# Minibinder mutations against a gammaproteobacterial tetratricopeptide repeat protein

Target, a tetratricopeptide repeat protein from Gammaproteobacteria: MSPRYEFAIPAAEELLKSPVLTPEIAKQALDIVTRARKHGADWVDAWKAKSLKLQGLAHEALGDLRAAVDAFDEALALDPKIGVKRKRDSLFKKLG

Starting binder: PDLAEVILRVIEYFYDEASENFPPGSPEYEEMREKFVKVVRRLIDAYQARERARARGGGEEDEN

The two are predicted to dock like this:
């Protein structure tokens, strides 16, 4: 069964790829990803890790650096090779 | 207008049509996802154009 996030994740990616990534666009992407993960079917680690990566990117664009680091840490816990470690470390230094 | 709400409704439409008519992974299912992405891009562009016009015009509102 194909979960709705197979459409929601590409939509959030399009928003986050915008040439002018404003906080307003990032907020829309965050809303889509979080609401599309509703209930059970998207708890497979691969999809969960990808959604958490997108949440981290959205939080970073919103200026919520702690939330971004937290989301990236959860993504890395599920998939260490997902490719956000350097960004996570850079943001963590800014908190620190 | 809430862009995320509009996109979520479009997600529901495309998901329902794709899953009722085509197996996941089929060429027709993939074509539906490509069409969906194009629709989303058009919605994003339209939203940003309205936001620019609204910022310039000082909040032109018509609810009737």
């Amino acid at each position: 069964m194909s979960p709705r996030y197979e459409f929601a994740i590409p939509a959030a990616e399009e928003l986050l790829k915008s040439p002018v990534l404003t906080p307003e666009i990032a907020k829309q992407a965050l809303d889509i990803v979080t609401r599309a993960r509703k209930h059970g079917a998207d708890w497979v680690d691969a999809w969960k890790a990808k959604s958490l990566k997108l949440q981290g990117l959205a939080h970073e664009a919103l200026g919520d650096l702690r939330a971004a680091v937290d989301a990236f840490d959860e993504a890395l816990a599920l998939d260490p090779k997902i490719g956000v470690k350097r960004k996570r470390d850079s943001l963590f230094k800014k908190l620190g | 207008p809430d862009l995320a709400e509009v996109i979520l409704r479009v997600i529901e439409y495309f998901y329902d049509e794709a899953s009722e008519n085509f197996p996941p992974g089929s060429p027709e299912y993939e074509e539906m996802r490509e069409k969906f992405v194009k629709v989303v891009r058009r919605l994003i562009d339209a939203y940003q154009a309205r936001e620019r016009a609204r910022a310039r015009g000082g909040g032109e509102e018509d609810e009737n």

Every structure and binding outcome here comes from computation rather than experiment.

## Trial 1: p.Ala4Lys and p.Val40Asn

The sequence containing p.Ala4Lys and p.Val40Asn is predicted to bind far more loosely than the starting design, which remains the working design. Originally, Ala4 in the binder's first helix meets target Gln28, and Val40 in its second touches target Ala11. The variant cannot be placed reliably, so harm from the added charge or the lost hydrophobic contact is conjecture.

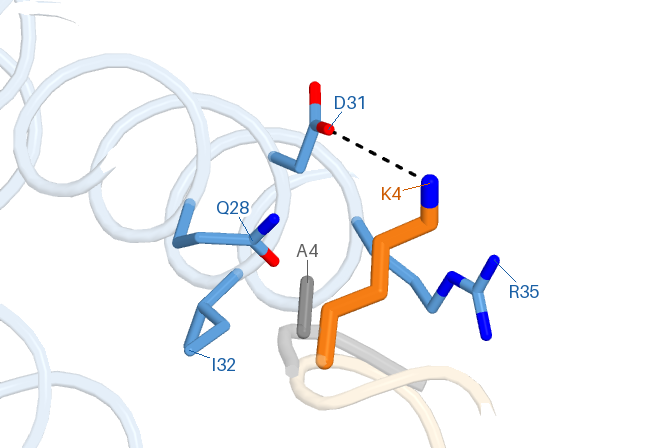
p.Ala4Lys near target Gln28, Asp31, Ile32 and Arg35, with the old side chain gray, the new one orange and target residues blue. Only one of the repeated predictions is pictured each time, with dashes for its possible hydrogen bonds; the text goes by what most predictions agree on, which may be fewer bonds.

## Trial 2: p.Ala4Trp and p.Glu12Asp

The p.Ala4Trp, p.Glu12Asp variant is expected to show binding on par with the working design, and is not retained. Trp4 spreads across target Gln28, Asp31 and Ile32, while Asp12 preserves the salt bridge to target Arg4. However, Ala4's backbone hydrogen bond to target Gln28 disappears, as do contacts from binder Leu3, Ile7 and Leu8. The large ring may simply replace its neighbors' packing.

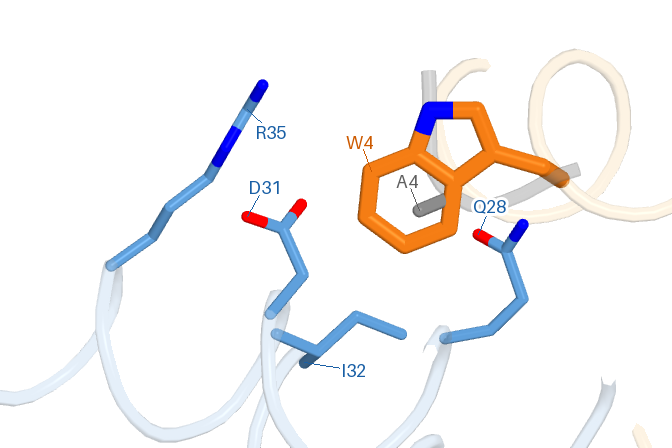
p.Ala4Trp near target Gln28, Asp31, Ile32 and Arg35.

## Trial 3: p.Ile11Leu and p.Pro23Arg

If p.Ile11Leu and p.Pro23Arg are made, the binder is expected to bind better, and this becomes the working design. In the first helix, Leu11 keeps isoleucine's contacts with target Phe7 and Ala8 and also reaches Tyr5, to which binder Glu12 now hydrogen-bonds. Loop position 23 makes no lasting contact before or after. Leucine's different branching plausibly suits this aromatic patch, although the mutations are not separated.

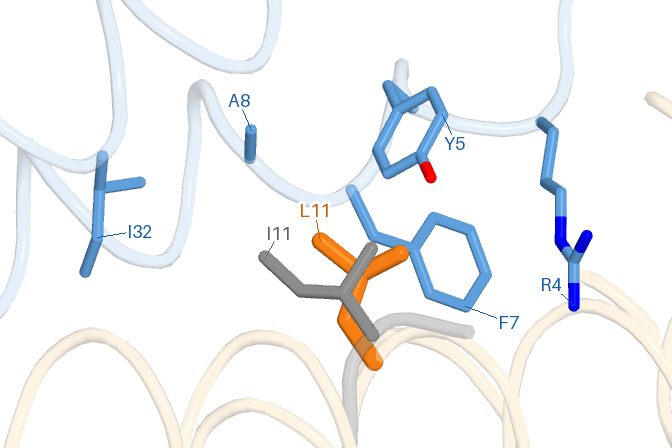
p.Ile11Leu near target Arg4, Tyr5, Phe7, Ala8 and Ile32.

## Trial 4: p.Leu11Met and p.Ile44Glu

In silico, the affinity of the p.Leu11Met, p.Ile44Glu variant is on par with the working design, which stands. Flexible Met11 keeps leucine's partners and adds target Arg4. Glu44, in the second helix, retains target Leu15 but exchanges Glu14 for Ile25 and a hydrogen bond to Ser18. These gains may be offset by losing binder Glu12's hydrogen bond and binder Asp16's salt bridge to target Arg4.

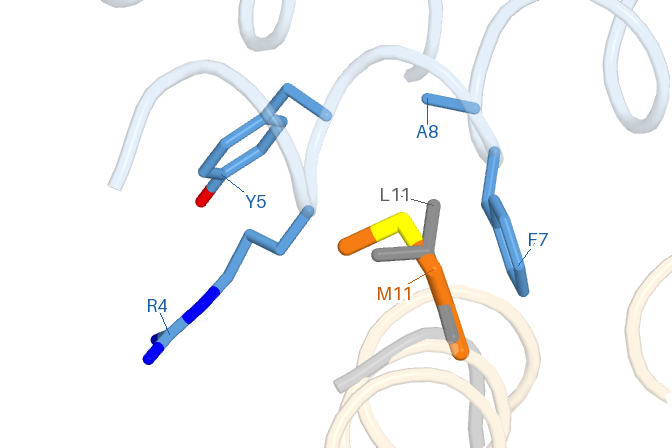
p.Leu11Met near target Arg4, Tyr5, Phe7 and Ala8.

## Trial 5: p.Tyr29Trp and p.Val37Asn

The sequence containing p.Tyr29Trp and p.Val37Asn is modelled as binding much more loosely, and is set aside. In the second helix, Trp29 still touches target Phe7 and hydrogen-bonds to Glu6, and polar Asn37 still meets target Glu14. Binder Leu11, Tyr15 and Val40 lose contacts, suggesting a disturbed fit beyond the mutated sites.

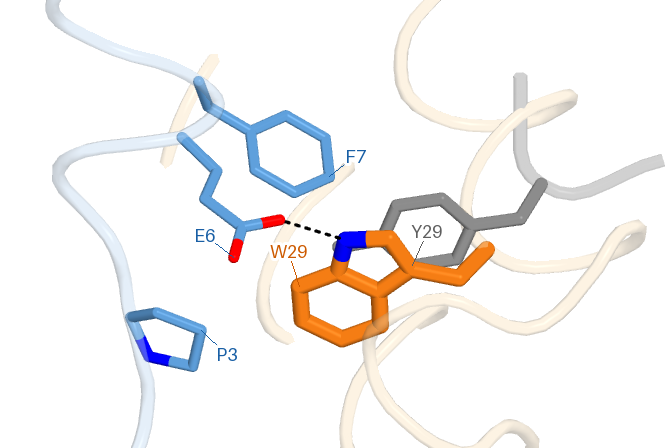
p.Tyr29Trp near target Pro3, Glu6 and Phe7.

## Trial 6: p.Arg33His and p.Phe36Met

The p.Arg33His, p.Phe36Met variant is predicted to show far weaker binding than the working design, and is dropped. Both original second-helix residues lie against target Phe7, with Arg33 also touching Pro10 and Phe36 touching Ala11. Shortening one and removing the other's ring could uncover this patch, but no dependable binding arrangement emerges to confirm that.

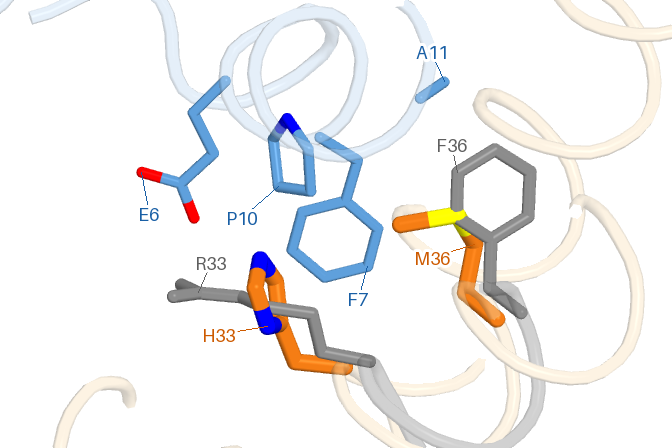
p.Arg33His and p.Phe36Met near target Glu6, Phe7, Pro10 and Ala11.

## Trial 7: p.Asp2Ser and p.Glu5Asp

With p.Asp2Ser and p.Glu5Asp, the binder is predicted to bind better, and both enter the working design. Neutral Ser2, just before the first helix, removes a negative charge near target Asp31 and only grazes that residue. Asp5 keeps the salt bridge to target Arg35 but itself sits near Asp31. Relief of repulsion at position 2 is therefore a plausible but incomplete explanation.

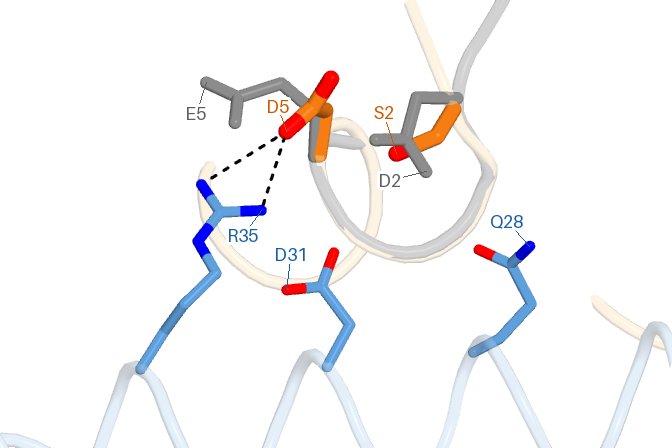
p.Asp2Ser and p.Glu5Asp near target Gln28, Asp31 and Arg35.

## Trial 8: p.Leu8Phe and p.Phe36Tyr

The computed affinity of the p.Leu8Phe, p.Phe36Tyr variant declines, leaving the working design unchanged. Phe8, in the first helix, adds target Tyr5 and Ala36 to leucine's partners, Ile32 and Arg35. Tyr36 retains target Phe7 and Ala11, while binder Arg41 loses packing against target Glu14. The broader contact may come with crowding, or the new hydroxyl may be costly to bury.

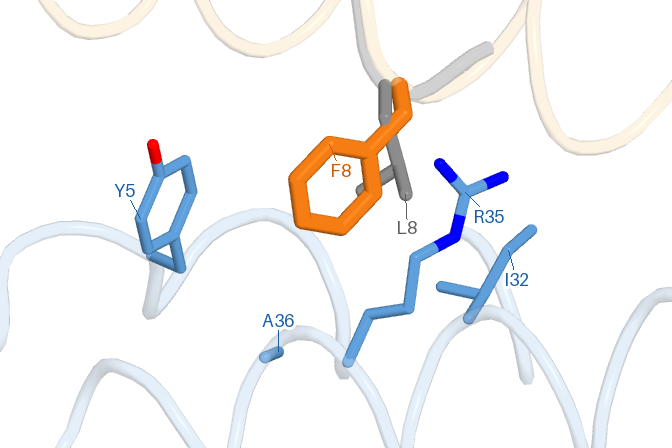
p.Leu8Phe near target Tyr5, Ile32, Arg35 and Ala36.

## Trial 9: p.Phe14Tyr and p.Arg33Lys

The sequence containing p.Phe14Tyr and p.Arg33Lys is predicted to bind about as tightly as the working design, and is not adopted. Tyr14 keeps a first-helix ring against target Phe7. Lys33 gives up target Pro10 but preserves the Phe7 contact and the salt bridge to Glu6. Conserving ring and charge seems sufficient, even though binder Glu12 and Tyr29 lose hydrogen bonds.

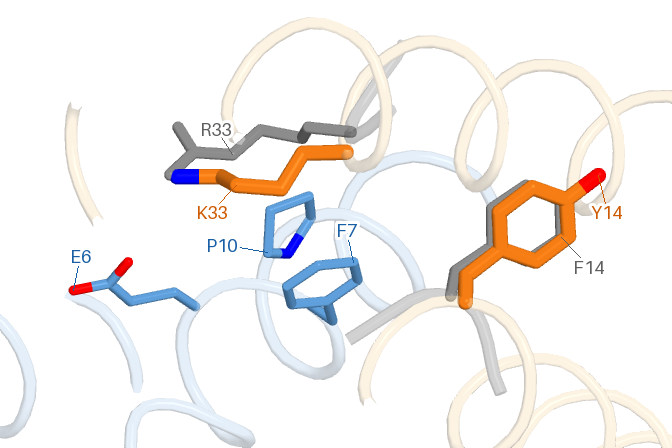
p.Phe14Tyr and p.Arg33Lys near target Glu6, Phe7 and Pro10.

## Trial 10: p.Leu11Ser and p.Tyr29Trp

The p.Leu11Ser, p.Tyr29Trp variant is predicted to show weaker binding, so the working design stays. Small, polar Ser11 merely brushes target Arg4 and Phe7, probably leaving leucine's hydrophobic site underfilled. Trp29 touches target Phe7 but this time lacks the hydrogen bond to Glu6. Either change could contribute.

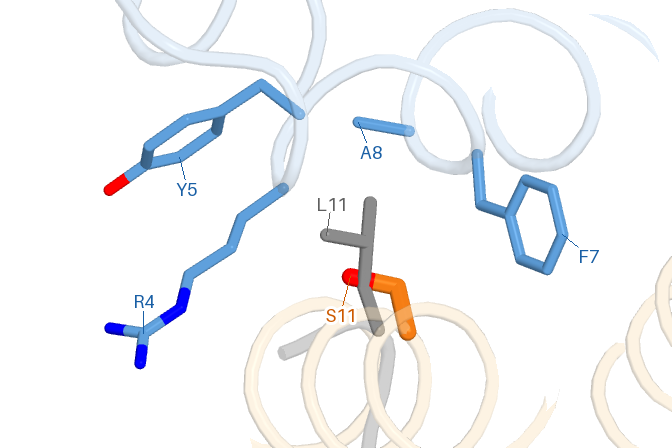
p.Leu11Ser near target Arg4, Tyr5, Phe7 and Ala8.

## Trial 11: p.Leu3Ser and p.Ile44Met

If p.Leu3Ser and p.Ile44Met are made, binding is expected to be far worse, and neither is kept. Binder Leu3 had rested against target Gln28, and binder Ile44 against target Glu14 and Leu15. The new complex is too uncertain to interpret. Earlier tolerance of glutamate at position 44 casts some suspicion on the loss of Leu3.

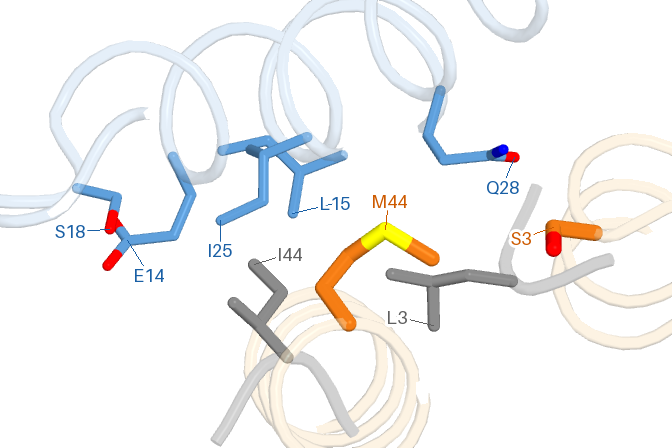
p.Leu3Ser and p.Ile44Met near target Glu14, Leu15, Ser18, Ile25 and Gln28.

## Trial 12: p.Arg33Ala and p.Val37Ser

In silico, the affinity of the p.Arg33Ala, p.Val37Ser variant falls far below that of the working design, which stands. Ala33 still touches target Phe7 but loses Pro10 and the Glu6 salt bridge. Ser37 only skims target Pro10 and Glu14, where valine sat firmly. Together, the shorter side chains probably remove both attraction and surface coverage.

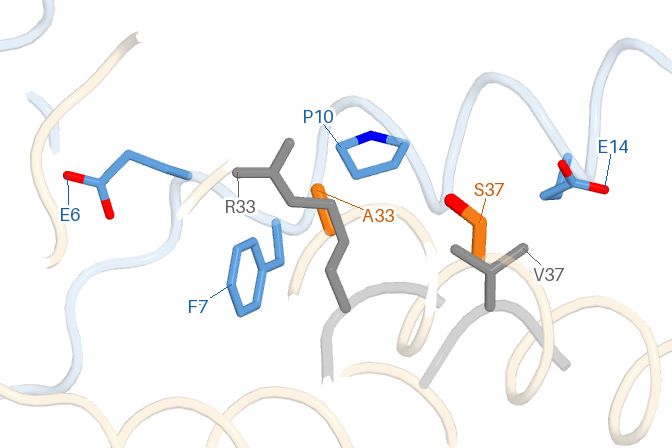
p.Arg33Ala and p.Val37Ser near target Glu6, Phe7, Pro10 and Glu14.

## Trial 13: p.Tyr29Lys and p.Arg41Lys

The sequence containing p.Tyr29Lys and p.Arg41Lys is predicted to bind much more loosely, and is discarded. Lys29 trades tyrosine's contacts with target Glu6 and Phe7 for a hydrogen bond to Ser2. In the second helix, Arg41 had held target Glu14 through a salt bridge and a hydrogen bond to its backbone, but Lys41 hardly reaches it. Positive charge alone apparently cannot replace arginine's branched, hydrogen-bonding tip here.

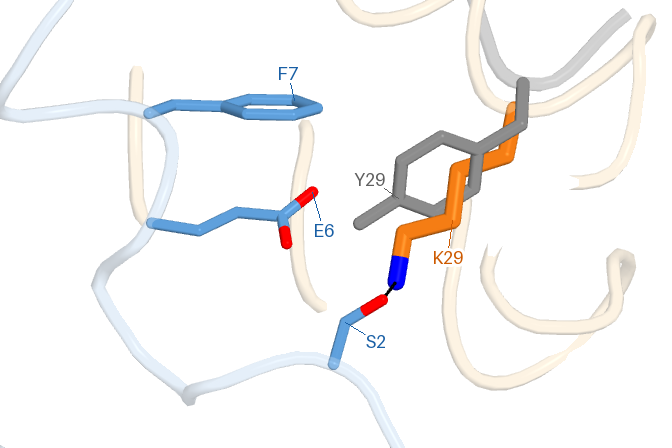
p.Tyr29Lys near target Ser2, Glu6 and Phe7.

## Trial 14: p.Ala4Glu and p.Gln48Phe

The p.Ala4Glu, p.Gln48Phe variant is expected to show far weaker binding, and is not retained. Glu4 introduces negative charge where alanine touched target Asp31. Phe48, late in the second helix, lacks the amide with which glutamine hydrogen-bonded to the backbone of target Val20. Both are plausible costs, though the variant yields no trustworthy placement.

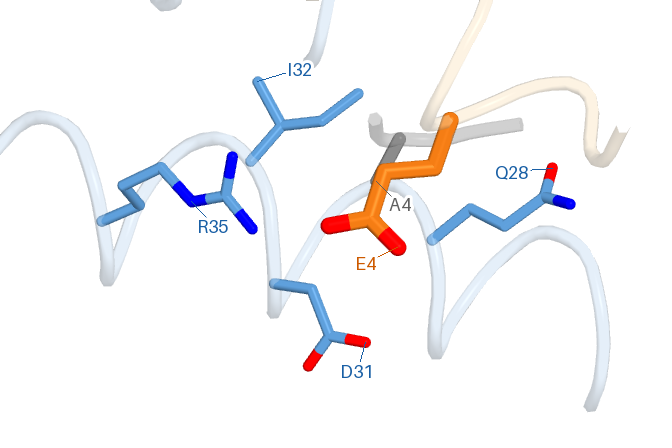
p.Ala4Glu near target Gln28, Asp31, Ile32 and Arg35.

## Trial 15: p.Tyr29Asn and p.Arg41Leu

With p.Tyr29Asn and p.Arg41Leu, the binder is expected to bind far worse, and the working design stays. Short Asn29 loses target Glu6 and scarcely meets Phe7, from which binder Tyr15 also withdraws. Leu41 touches target Glu14 but can supply neither a salt bridge nor a side-chain hydrogen bond. The loss likely reflects weakened anchoring at both target glutamates and thinner aromatic packing.

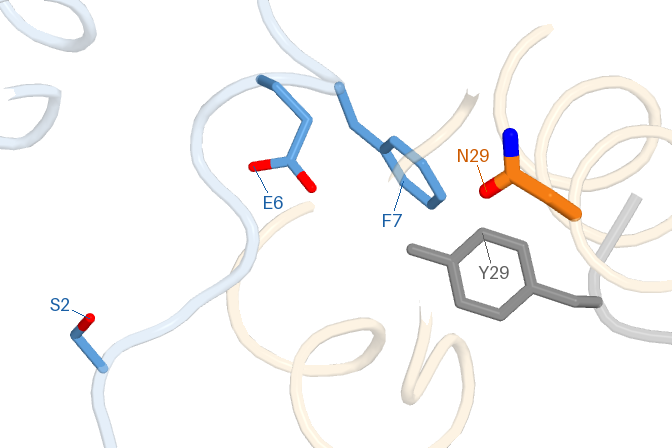
p.Tyr29Asn near target Ser2, Glu6 and Phe7.

## Trial 16: p.Leu11Tyr and p.Gln48Ile

The computed affinity of the p.Leu11Tyr, p.Gln48Ile variant drops sharply, and it is set aside. Tyr11 hydrogen-bonds to the backbone of target Arg4 and Tyr5 but leaves Ala8, while binder Tyr15 loses target Phe7. Ile48 touches target Val20 without glutamine's hydrogen bond or Ile25 contact. The new polar bonds apparently cannot offset these losses.

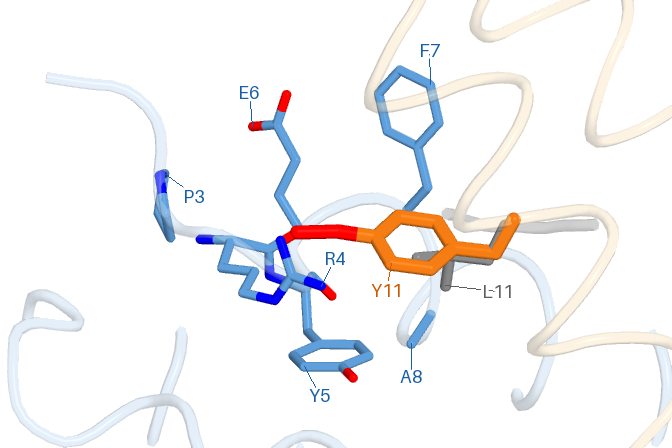
p.Leu11Tyr near target Pro3, Arg4, Tyr5, Glu6, Phe7 and Ala8.

## Trial 17: p.Arg41Tyr and p.Tyr47Lys

The sequence containing p.Arg41Tyr and p.Tyr47Lys is predicted to bind far more loosely, and is not adopted. Tyr41 leaves target Glu14 for Ser18 and Ile25, and Lys47 makes no lasting contact where tyrosine had covered target Ile25. Binder Val40 and Ile44 also lose target Glu14, suggesting that the second helix has shifted.

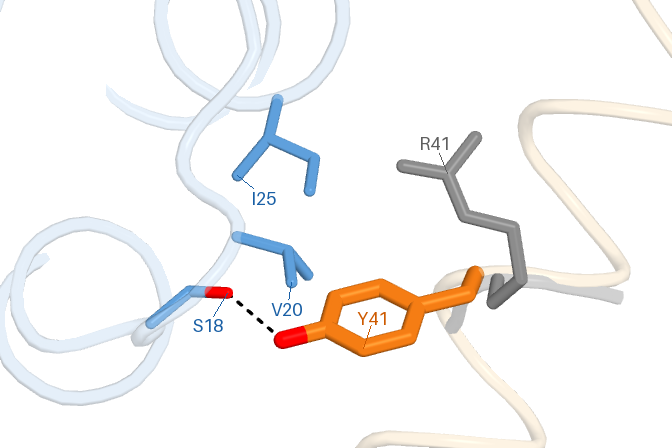
p.Arg41Tyr near target Ser18, Val20 and Ile25, with the old binder overlaid on the new pose.

## The final design

The best design carries p.Asp2Ser, p.Glu5Asp, p.Ile11Leu and p.Pro23Arg. It is predicted to bind far better than the starting design, with a confidently modelled interface.

Final binder: PSLADVILRVLEYFYDEASENFRPGSPEYEEMREKFVKVVRRLIDAYQARERARARGGGEEDEN

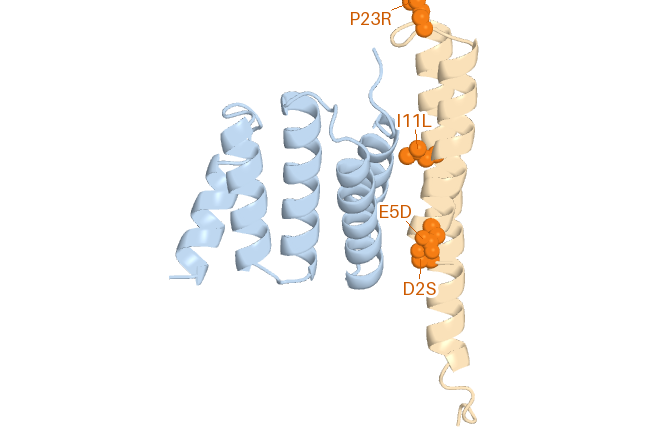
The final complex, with the target pale blue, the binder pale orange and side chains that differ from the start as orange spheres.

## What this target wants

Because the mutations come in pairs, each positional preference is an inference. The predictions favor surrounding target Phe7 with a medium-sized hydrophobic residue at binder position 11, preferably leucine, and aromatic rings at 14, 15, 29 and 36, with tyrosine preferred at 29.

Around this patch, they favor a long positive side chain at binder position 33 for target Glu6, arginine at 41 for target Glu14, and an acid at 5 for target Arg35. Binder Leu3, Leu8, Val37, Val40 and Tyr47 supply further packing, and Gln48 hydrogen-bonds to the target backbone.

The predictions argue against negative charge at binder position 2, either charge at 4, small polar residues at 11 or 37, and added bulk at 8 or 11 that brings new contacts while disturbing established ones.